# Designing a minibinder for the copper chaperone PCu(A)C

Target, PCu(A)C from Pseudomonadota: MSIDIGRPWARFQDIGSREAAGFVTLTNKGQEADRLVKATSDIAEKTEIWGIKVVGAVARMHPCENGLNLPVDMAVELKPRGYHLFFQGLRKPLIRGQKIPVTLHFAKAAPHAIELEVEAEGLIGKDTLGQP

Starting binder: DLYDDYEFLGSVTARVVVPKGRRLRLTLSLFRTEYGYRLFIVYVIDLDDPSGANTPFQYFDDEDRDITVEDAPDGITLTFPLMGEAITLRLPKN

Computed backbone of the complex, before any changes:
């Protein structure tokens, strides 16, 4: 089982914020579908996977409690205005250029240790979804 | 987080063929925002492997330079990339 990891980076809301968002592109290069079950990191009290849930004509931000499906050969993007890792209760303030260790846990593939590079401050939540 | 300023434009379920001959059934929802269009792939069902591919997984929008929306009185023509292919679908207007 092989999961390609692309463009890991992070954003925090403002200086001193206890929340941050993490972004990465995952491509399942294996032979069968997989699932990102959870992400863990010592940087925060809580790490969740969040995304947009579309029900009928309504789009809303929701935690992805069942994880995130990784179909074979489809790039699944965790990016601003979409799916993202959500860090709550940061133990220390983040600064630009800092590396955040994160472990990604999959249903079938072995855990992957990655580092998110903190690139900018910016609003999280609604602003993660498209602030100019 | 609520996205109240999104205008729903339509939804479609369609079959497409992607690289390696895989057949997918997609359910898409298209929205307009003040910053452009936003396309959600709400469901992906791999018709050749239904075991794990039948749940929602991602979105595209026109900020990524990869979707085209042609909005006409009789319907919307949507082009978007999927697995290296450009997919074109019609969304009927209500």
């Amino acid at each position: 089982m092989s999961i390609d990891i692309g463009r890991p980076w992070a954003r925090f809301q403002d200086i001193g914020s206890r929340e941050a968002a993490g972004f990465v592109t995952l491509t399942n290069k294996g032979q069968e579908a997989d699932r990102l079950v959870k992400a863990t990191s010592d940087i925060a009290e809580k790490t969740e996977i969040w995304g947009i849930k579309v029900v009928g004509a309504v789009a809303r931000m929701h935690p992805c409690e069942n994880g995130l499906n990784l179909p074979v050969d489809m790039a699944v993007e965790l990016k601003p205005r979409g799916y993202h890792l959500f860090f709550q209760g940061l133990r220390k303030p983040l600064i630009r250029g800092q590396k955040i260790p994160v472990t990604l846990h999959f249903a079938k593939a072995a855990p992957h240790a990655i580092e998110l590079e903190v690139e900018a401050e910016g609003l999280i939540g609604k602003d993660t979804l498209g602030q100019p | 987080d609520l996205y109240d300023d999104y205008e729903f434009l339509g939804s479609v379920t369609a079959r497409v063929v992607v690289p390696k001959g895989r057949r997918l059934r997609l359910t898409l929802s298209l929205f307009r925002t003040e910053y452009g269009y936003r396309l959600f792939i709400v469901y992906v069902i791999d018709l050749d492997d239904p075991s794990g591919a039948n749940t929602p997984f991602q979105y595209f929008d026109d900020e990524d330079r990869d979707i085209t929306v042609e909005d006409a009185p009789d319907g919307i023509t949507l082009t978007f990339p999927l697995m290296g292919e450009a997919i074109t679908l019609r969304l009927p207007k209500n």

All structures and binding effects here are computed, not measured.

## Design 1

In the starting binder, the first reference, Phe8 touches target Ala57, and Met83 touches target Asp73 and Met74. What does p.Phe8Glu + p.Met83Arg do?

Result: Predicted binding is greatly reduced, with no reliable pose. Charged side chains probably suit one or both packing sites poorly.

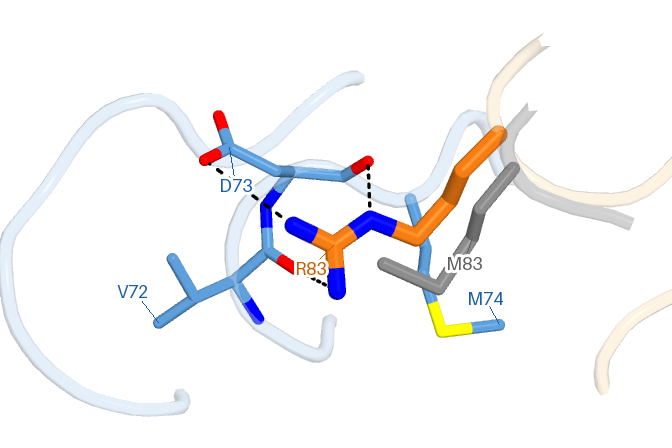
Binder p.Met83Arg (old side chain gray, new orange) beside target Val72, Asp73 and Met74 (blue). In every panel, a dashed line is a polar contact in that particular model; the text goes by what most predictions agree on, which may be fewer bonds.

## Design 2

Binder Phe31 and Val42 meet target Val54, while binder Tyr59 and Asp64 graze target Lys79. How does p.Phe31Tyr + p.Val42Ala + p.Tyr59Glu + p.Asp64Glu fare?

Result: The modelled interaction gets much weaker, and the binder's placement is uncertain. Reduced hydrophobic cover of target Val54 may contribute.

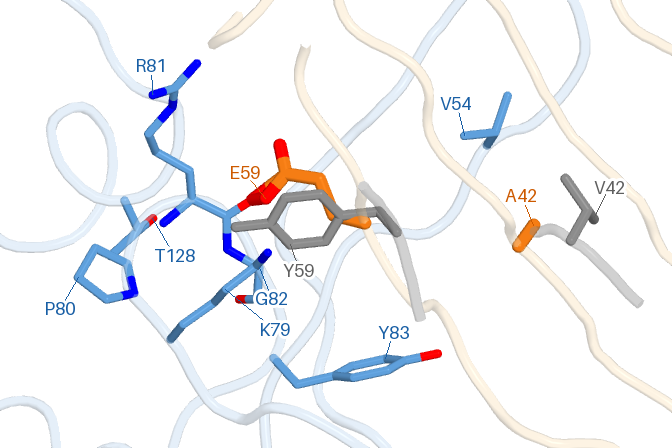
Binder p.Tyr59Glu + p.Val42Ala with target Val54, Lys79 and Tyr83.

## Design 3

Binder Tyr3 contacts target Ala59, Arg60, Met61 and Leu129. Binder Phe31 and Val42 cover target Val54, and Met83 covers target Met74. What follows from p.Tyr3Pro + p.Phe31Met + p.Val42Phe + p.Met83Ile?

Result: This design is predicted to bind more weakly. No dependable pose shows why, but the new side chains are all nonpolar, suggesting that shape also matters.

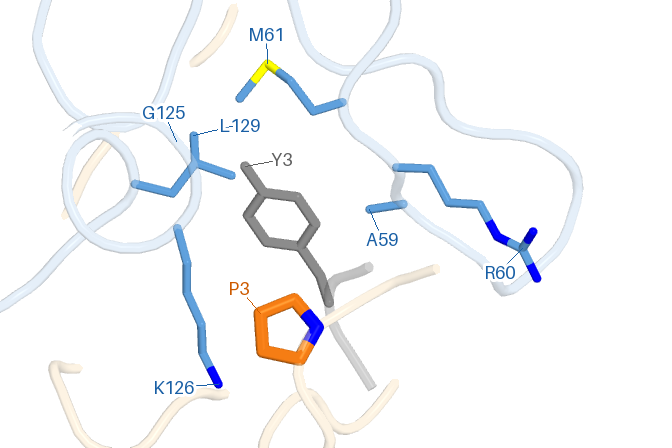
Binder p.Tyr3Pro, overlaid on the reference pose, with target Ala59, Arg60 and Met61.

## Design 4

Binder Asp4 has no stable contact, and Gln58 lies against target Tyr83. What is the effect of p.Asp4Ser + p.Gln58Phe?

Result: Predicted binding is improved, and this becomes the reference. Ser4 only brushes target Ala59, and Phe58 target Ala75. The benefit may come from a shifted pose, in which binder Phe31 reaches target Val58, Ile41 meets target Val54, and Tyr59 makes a backbone hydrogen bond to target Lys79.

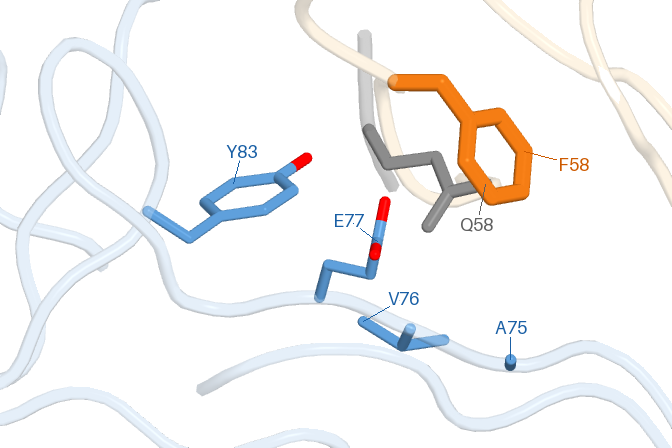
Binder p.Gln58Phe with target Ala75, Val76 and Tyr83.

## Design 5

Binder Phe57 touches target Ile52 and Tyr83; binder Tyr59 touches target Ile52, Lys79, Arg81 and Gly82. How does p.Phe57His + p.Tyr59Phe compare?

Result: Predicted binding is essentially unchanged, so the reference stays. Both positions keep their backbone hydrogen bonds, and His57 adds a hydrogen bond to target Tyr83. Similar rings apparently serve about equally well.

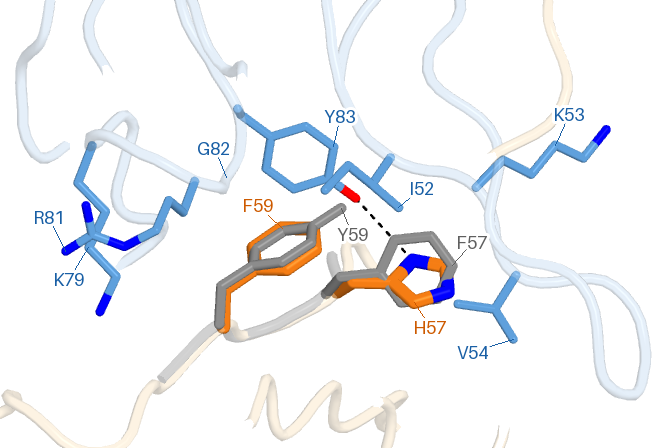
Binder p.Tyr59Phe + p.Phe57His with target Ile52, Lys79 and Tyr83.

## Design 6

Binder Pro56 rests on target Pro71 and Val76, and Asp61 forms a salt bridge with target Arg81. What happens with p.Pro56Asp + p.Asp61Met?

Result: The modelled interaction gets weaker. In an altered pose, Asp56 hydrogen-bonds to target Tyr83 and Met61 lies against target Arg81, which probably fails to repay the lost proline packing and charge pair.

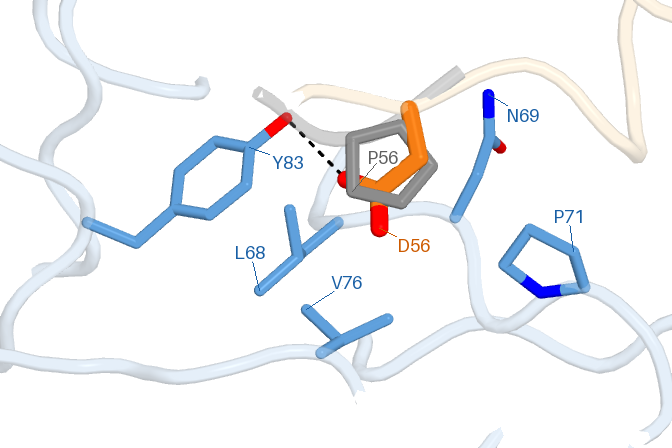
Binder p.Pro56Asp with target Pro71, Val76 and Tyr83.

## Design 7

Binder Phe31 covers target Val54, Ala57, Val58 and Ala59. Binder Phe57 and Tyr59 share target Ile52, and Met83 meets target Asp73 and Met74. What does p.Phe31His + p.Phe57Gly + p.Tyr59Gln + p.Met83Glu do?

Result: Predicted binding is sharply reduced, leaving no trustworthy pose. Likely causes are lost hydrophobic surface and a negative charge near target Asp73.

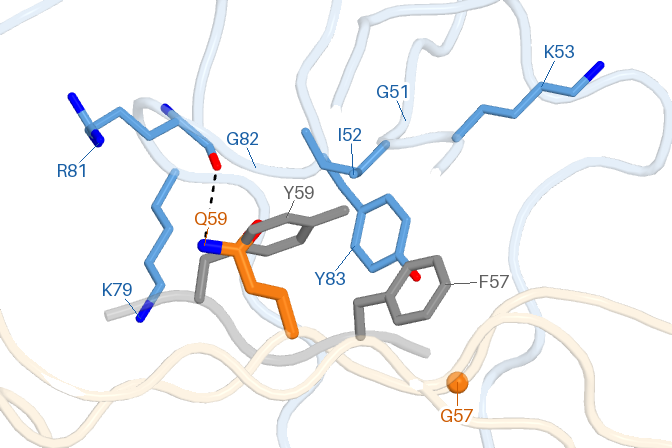
Binder p.Tyr59Gln + p.Phe57Gly with target Ile52, Lys79 and Tyr83.

## Design 8

Binder Phe31 occupies the nonpolar patch around target Val54, whereas Asp46 lacks a steady target partner. How does p.Phe31Ile + p.Asp46Pro fare?

Result: It is predicted to bind more weakly. The binder moves, with Ile31 just grazing target Ile52 and Ala59, and Pro46 target Pro71 and Met74. Isoleucine may lack the ring's reach.

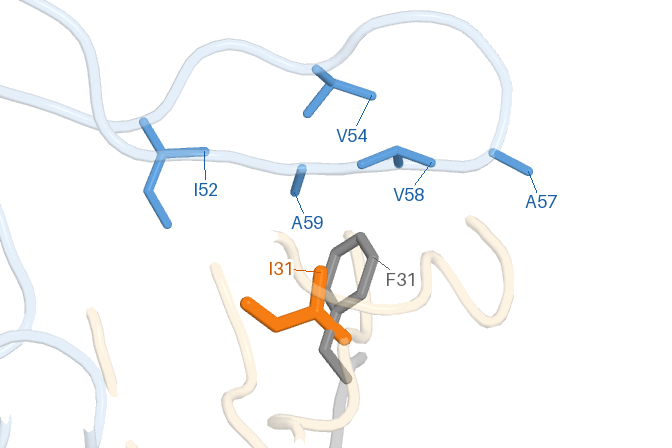
Binder p.Phe31Ile with target Val54, Ala57 and Ala59.

## Design 9

Binder Ser4 skims target Ala59, part of the patch that binder Phe31 covers. What follows from p.Ser4Tyr + p.Phe31Ser?

Result: Predicted binding is reduced. Tyr4 gains target Met61, Leu129 and Gly130, but Ser31 holds no contact. Losing the phenyl ring seems to outweigh the new packing.

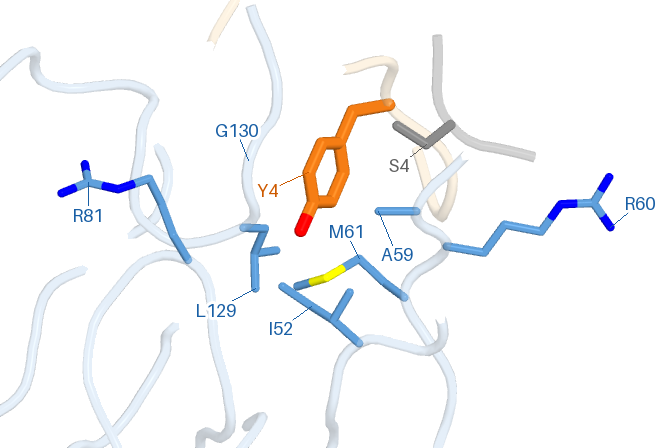
Binder p.Ser4Tyr with target Met61, Leu129 and Gly130.

## Design 10

Binder Leu2, Ser4 and Thr55 lightly touch target Arg60, Ala59 and Pro71, respectively, and Asn54 makes a backbone hydrogen bond to target Asn69. What happens with p.Leu2Pro + p.Ser4Asp + p.Asn54Glu + p.Thr55Val?

Result: This design is predicted to bind much more tightly and becomes the reference. Pro2 grazes target Lys126, Glu54 keeps the backbone bond, and Val55 settles on target Pro71. As the pose shifts, the restored Asp4 pairs backbone to backbone with target Ala59, as does binder Tyr6 with target Ala57. This sheet-like pairing may explain the gain, though no single substitution can be credited.

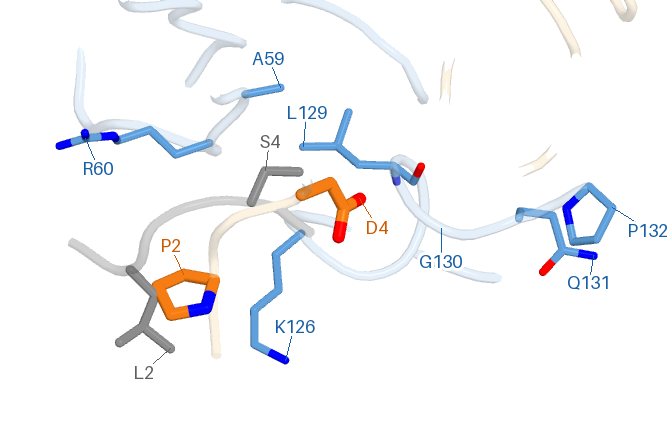
Binder p.Ser4Asp + p.Leu2Pro with target Ala59, Arg60 and Lys126.

## Design 11

Binder Tyr3 contacts target Arg60, Tyr6 target Ala57 and Ala59, Pro56 target Tyr83, and Phe60 target Ile52 and Arg81. How does p.Tyr3Asp + p.Tyr6Glu + p.Pro56Leu + p.Phe60Tyr compare?

Result: The modelled interaction stays about the same, and the reference is kept. Asp3 disengages and Glu6 moves to target Leu129. New hydrogen bonds, from Leu56 to target Tyr83 and from Tyr60 to target Arg81, may compensate.

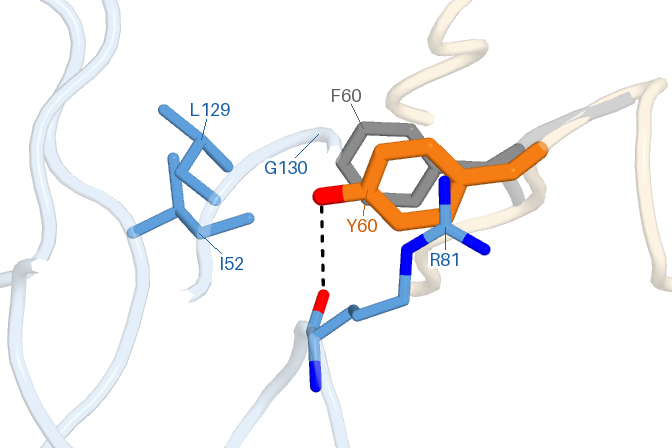
Binder p.Phe60Tyr with target Ile52 and Arg81.

## Design 12

Target Arg81 has a hydrogen bond with binder Tyr37 and a salt bridge with binder Asp62. Binder Phe58 meets target Ile52 and Tyr83, and Leu82 meets target Met74. What does p.Tyr37Arg + p.Phe58Trp + p.Asp62Tyr + p.Leu82His do?

Result: Predicted binding is greatly reduced, and no reliable pose emerges. Removing two partners of target Arg81 while placing a positive charge nearby is a plausible cause.

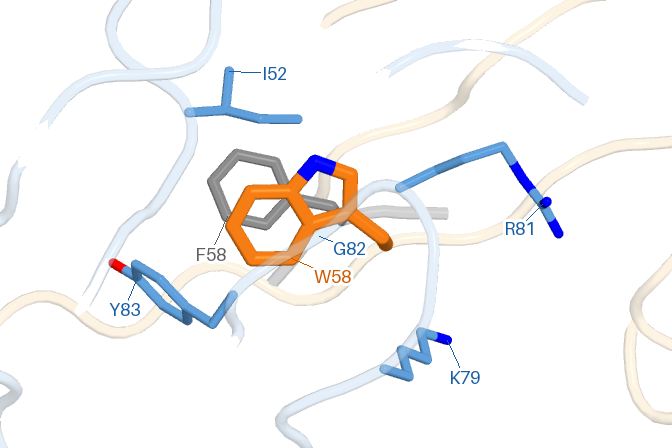
Binder p.Phe58Trp with target Ile52, Lys79 and Tyr83.

## Design 13

Binder Tyr6 pairs with target Ala57, and Arg22 lies against target Val72, hydrogen-bonding to its backbone. What is the effect of p.Tyr6Val + p.Arg22Leu?

Result: The modelled interaction gets far weaker. In the displaced binder, Val6 only skims target Leu129, Leu22 has no lasting contact, and Tyr37 releases target Arg81. Leucine's side chain cannot donate arginine's hydrogen bond, which may cost an anchor.

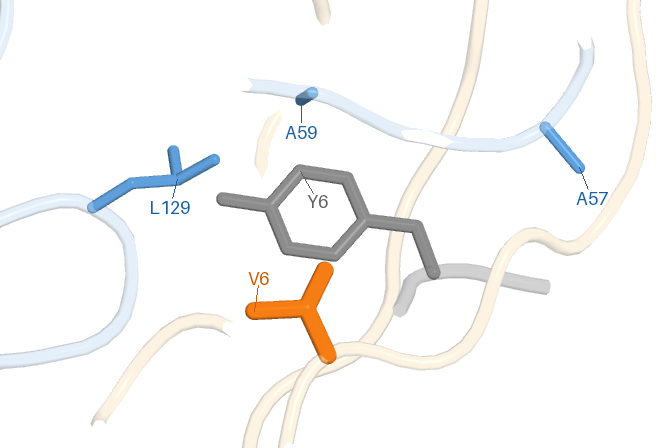
Binder p.Tyr6Val with target Ala57, Ala59 and Leu129.

## Design 14

Binder Tyr3 touches target Arg60. Binder Phe58 sits against target Ile52 and Tyr83, with a backbone hydrogen bond to target Lys79. How does p.Tyr3Leu + p.Phe58Asn fare?

Result: It is predicted to bind much more weakly. Leu3 gains packing and a backbone bond to target Ala59, but Asn58 touches only target Lys79, and binder Tyr6 loses its pairing as the pose changes. A small amide probably cannot fill the ring's hydrophobic site.

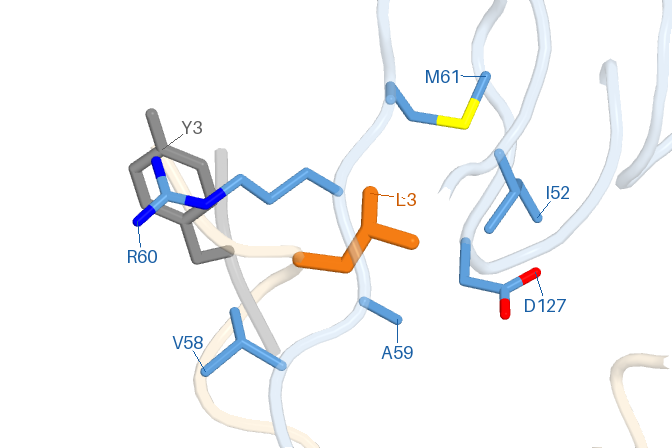
Binder p.Tyr3Leu with target Ile52, Ala59 and Arg60.

## Design 15

Binder Pro2 brushes target Lys126, and Arg22 bonds to the backbone of target Val72. What follows from p.Pro2Leu + p.Arg22Glu?

Result: Predicted binding is strongly reduced. Leu2 meets target Met61 and Lys126 in a shifted pose, while Glu22 disengages. Glutamate cannot donate a hydrogen bond to a carbonyl, again suggesting a role for binder Arg22.

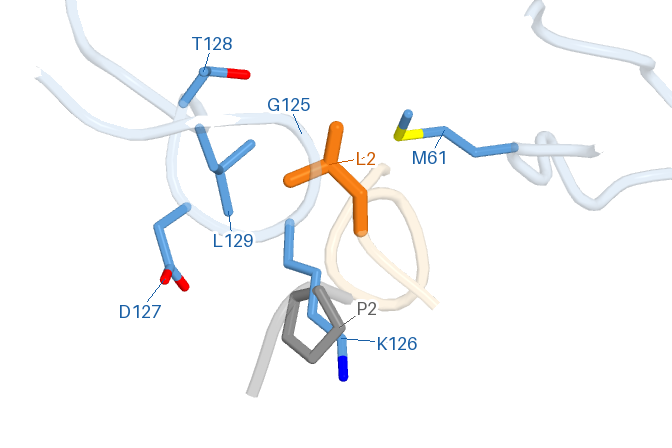
Binder p.Pro2Leu, with the reference overlaid on the new pose, near target Met61 and Lys126.

## Design 16

Binder Pro2 grazes target Lys126, and Tyr6 pairs with target Ala57. Binder Tyr35 holds target Gly130 and Pro132, and Met83 holds target Asp73 and Met74. What happens with p.Pro2Leu + p.Tyr6Glu + p.Tyr35Phe + p.Met83Gly?

Result: The modelled interaction gets much weaker. After repositioning, Leu2 reaches target Met61, but Glu6 and Phe35 lack steady contacts and Gly83 scarcely meets target Met74. Since design 11 accommodates Glu6, the missing Tyr35 hydroxyl and Met83 side chain are plausible contributors.

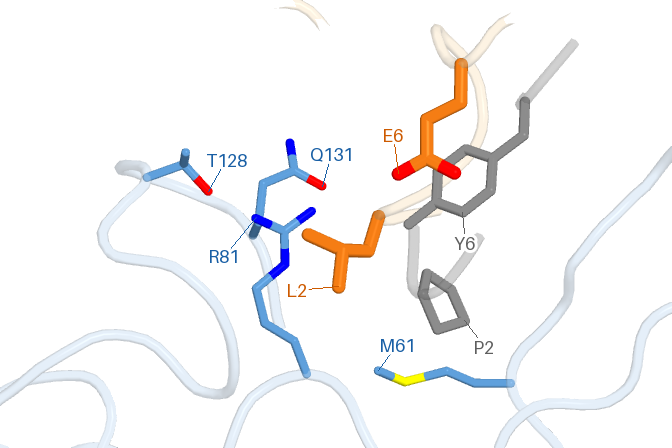
Binder p.Pro2Leu + p.Tyr6Glu, with the reference overlaid on the new pose, near target Met61, Arg81 and Gln131.

## Design 17

Binder Tyr6 contacts target Ala57 and Ala59, while Phe57 covers target Met74 and Val76. How does p.Tyr6Leu + p.Phe57Asp compare?

Result: This design is predicted to bind far more weakly. The pose moves, leaving Leu6 in slight contact with target Ala59. Asp57 makes a backbone hydrogen bond to target Tyr83, but a carboxylate probably replaces the ring poorly beside nonpolar residues.

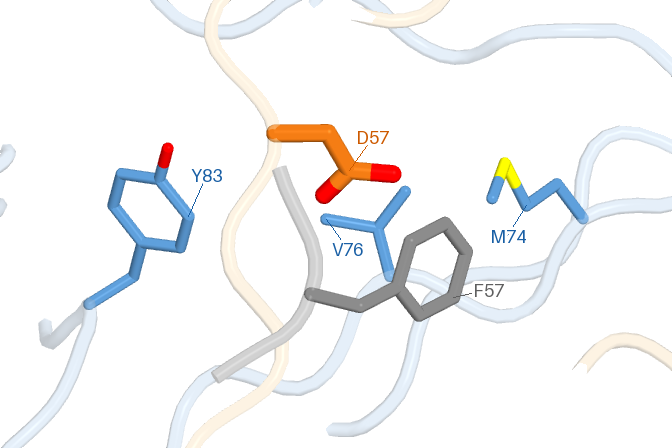
Binder p.Phe57Asp, with the reference overlaid on the new pose, near target Met74, Val76 and Tyr83.

## What the predictions favor

Design 10 is the best overall, carrying p.Leu2Pro + p.Asn54Glu + p.Thr55Val + p.Gln58Phe, and is predicted to bind much more tightly than the start.

Its sequence: DPYDDYEFLGSVTARVVVPKGRRLRLTLSLFRTEYGYRLFIVYVIDLDDPSGAEVPFFYFDDEDRDITVEDAPDGITLTFPLMGEAITLRLPKN

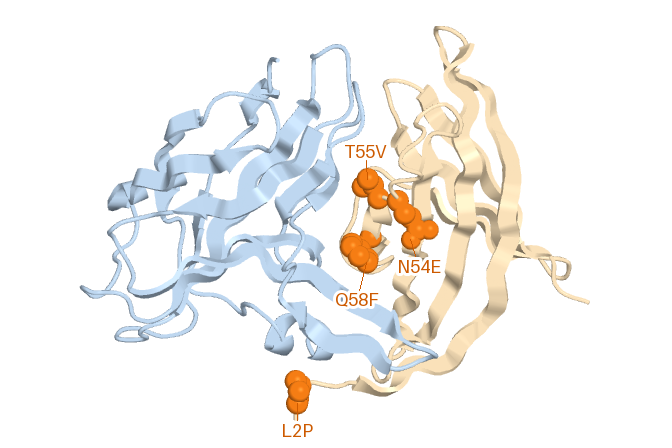
The final complex, with the target pale blue, the binder pale orange and side chains that differ from the start as orange spheres.

Because substitutions come in groups, individual preferences remain inferences. The predictions favor rings at binder positions 31, 57 and 58, covering target Val54, Met74, Val76, Ile52 and Tyr83. They also favor nonpolar binder Val55 against target Pro71, and binder Leu82 and Met83 around target Met74.

The preferred polar anchors are binder Arg22 at the target Val72 backbone, binder Tyr35 at target Gly130, and binder Tyr37, Asp62 and Glu63 around positively charged target Arg81. Binder positions 4 and 6 contribute backbone pairing with target Ala59 and Ala57.

The predictions disfavor small or charged replacements at the main hydrophobic contacts, loss of binder Arg22, and stripping target Arg81 of its partners. Extra packing near the binder's N-terminus does not appear to repay such losses.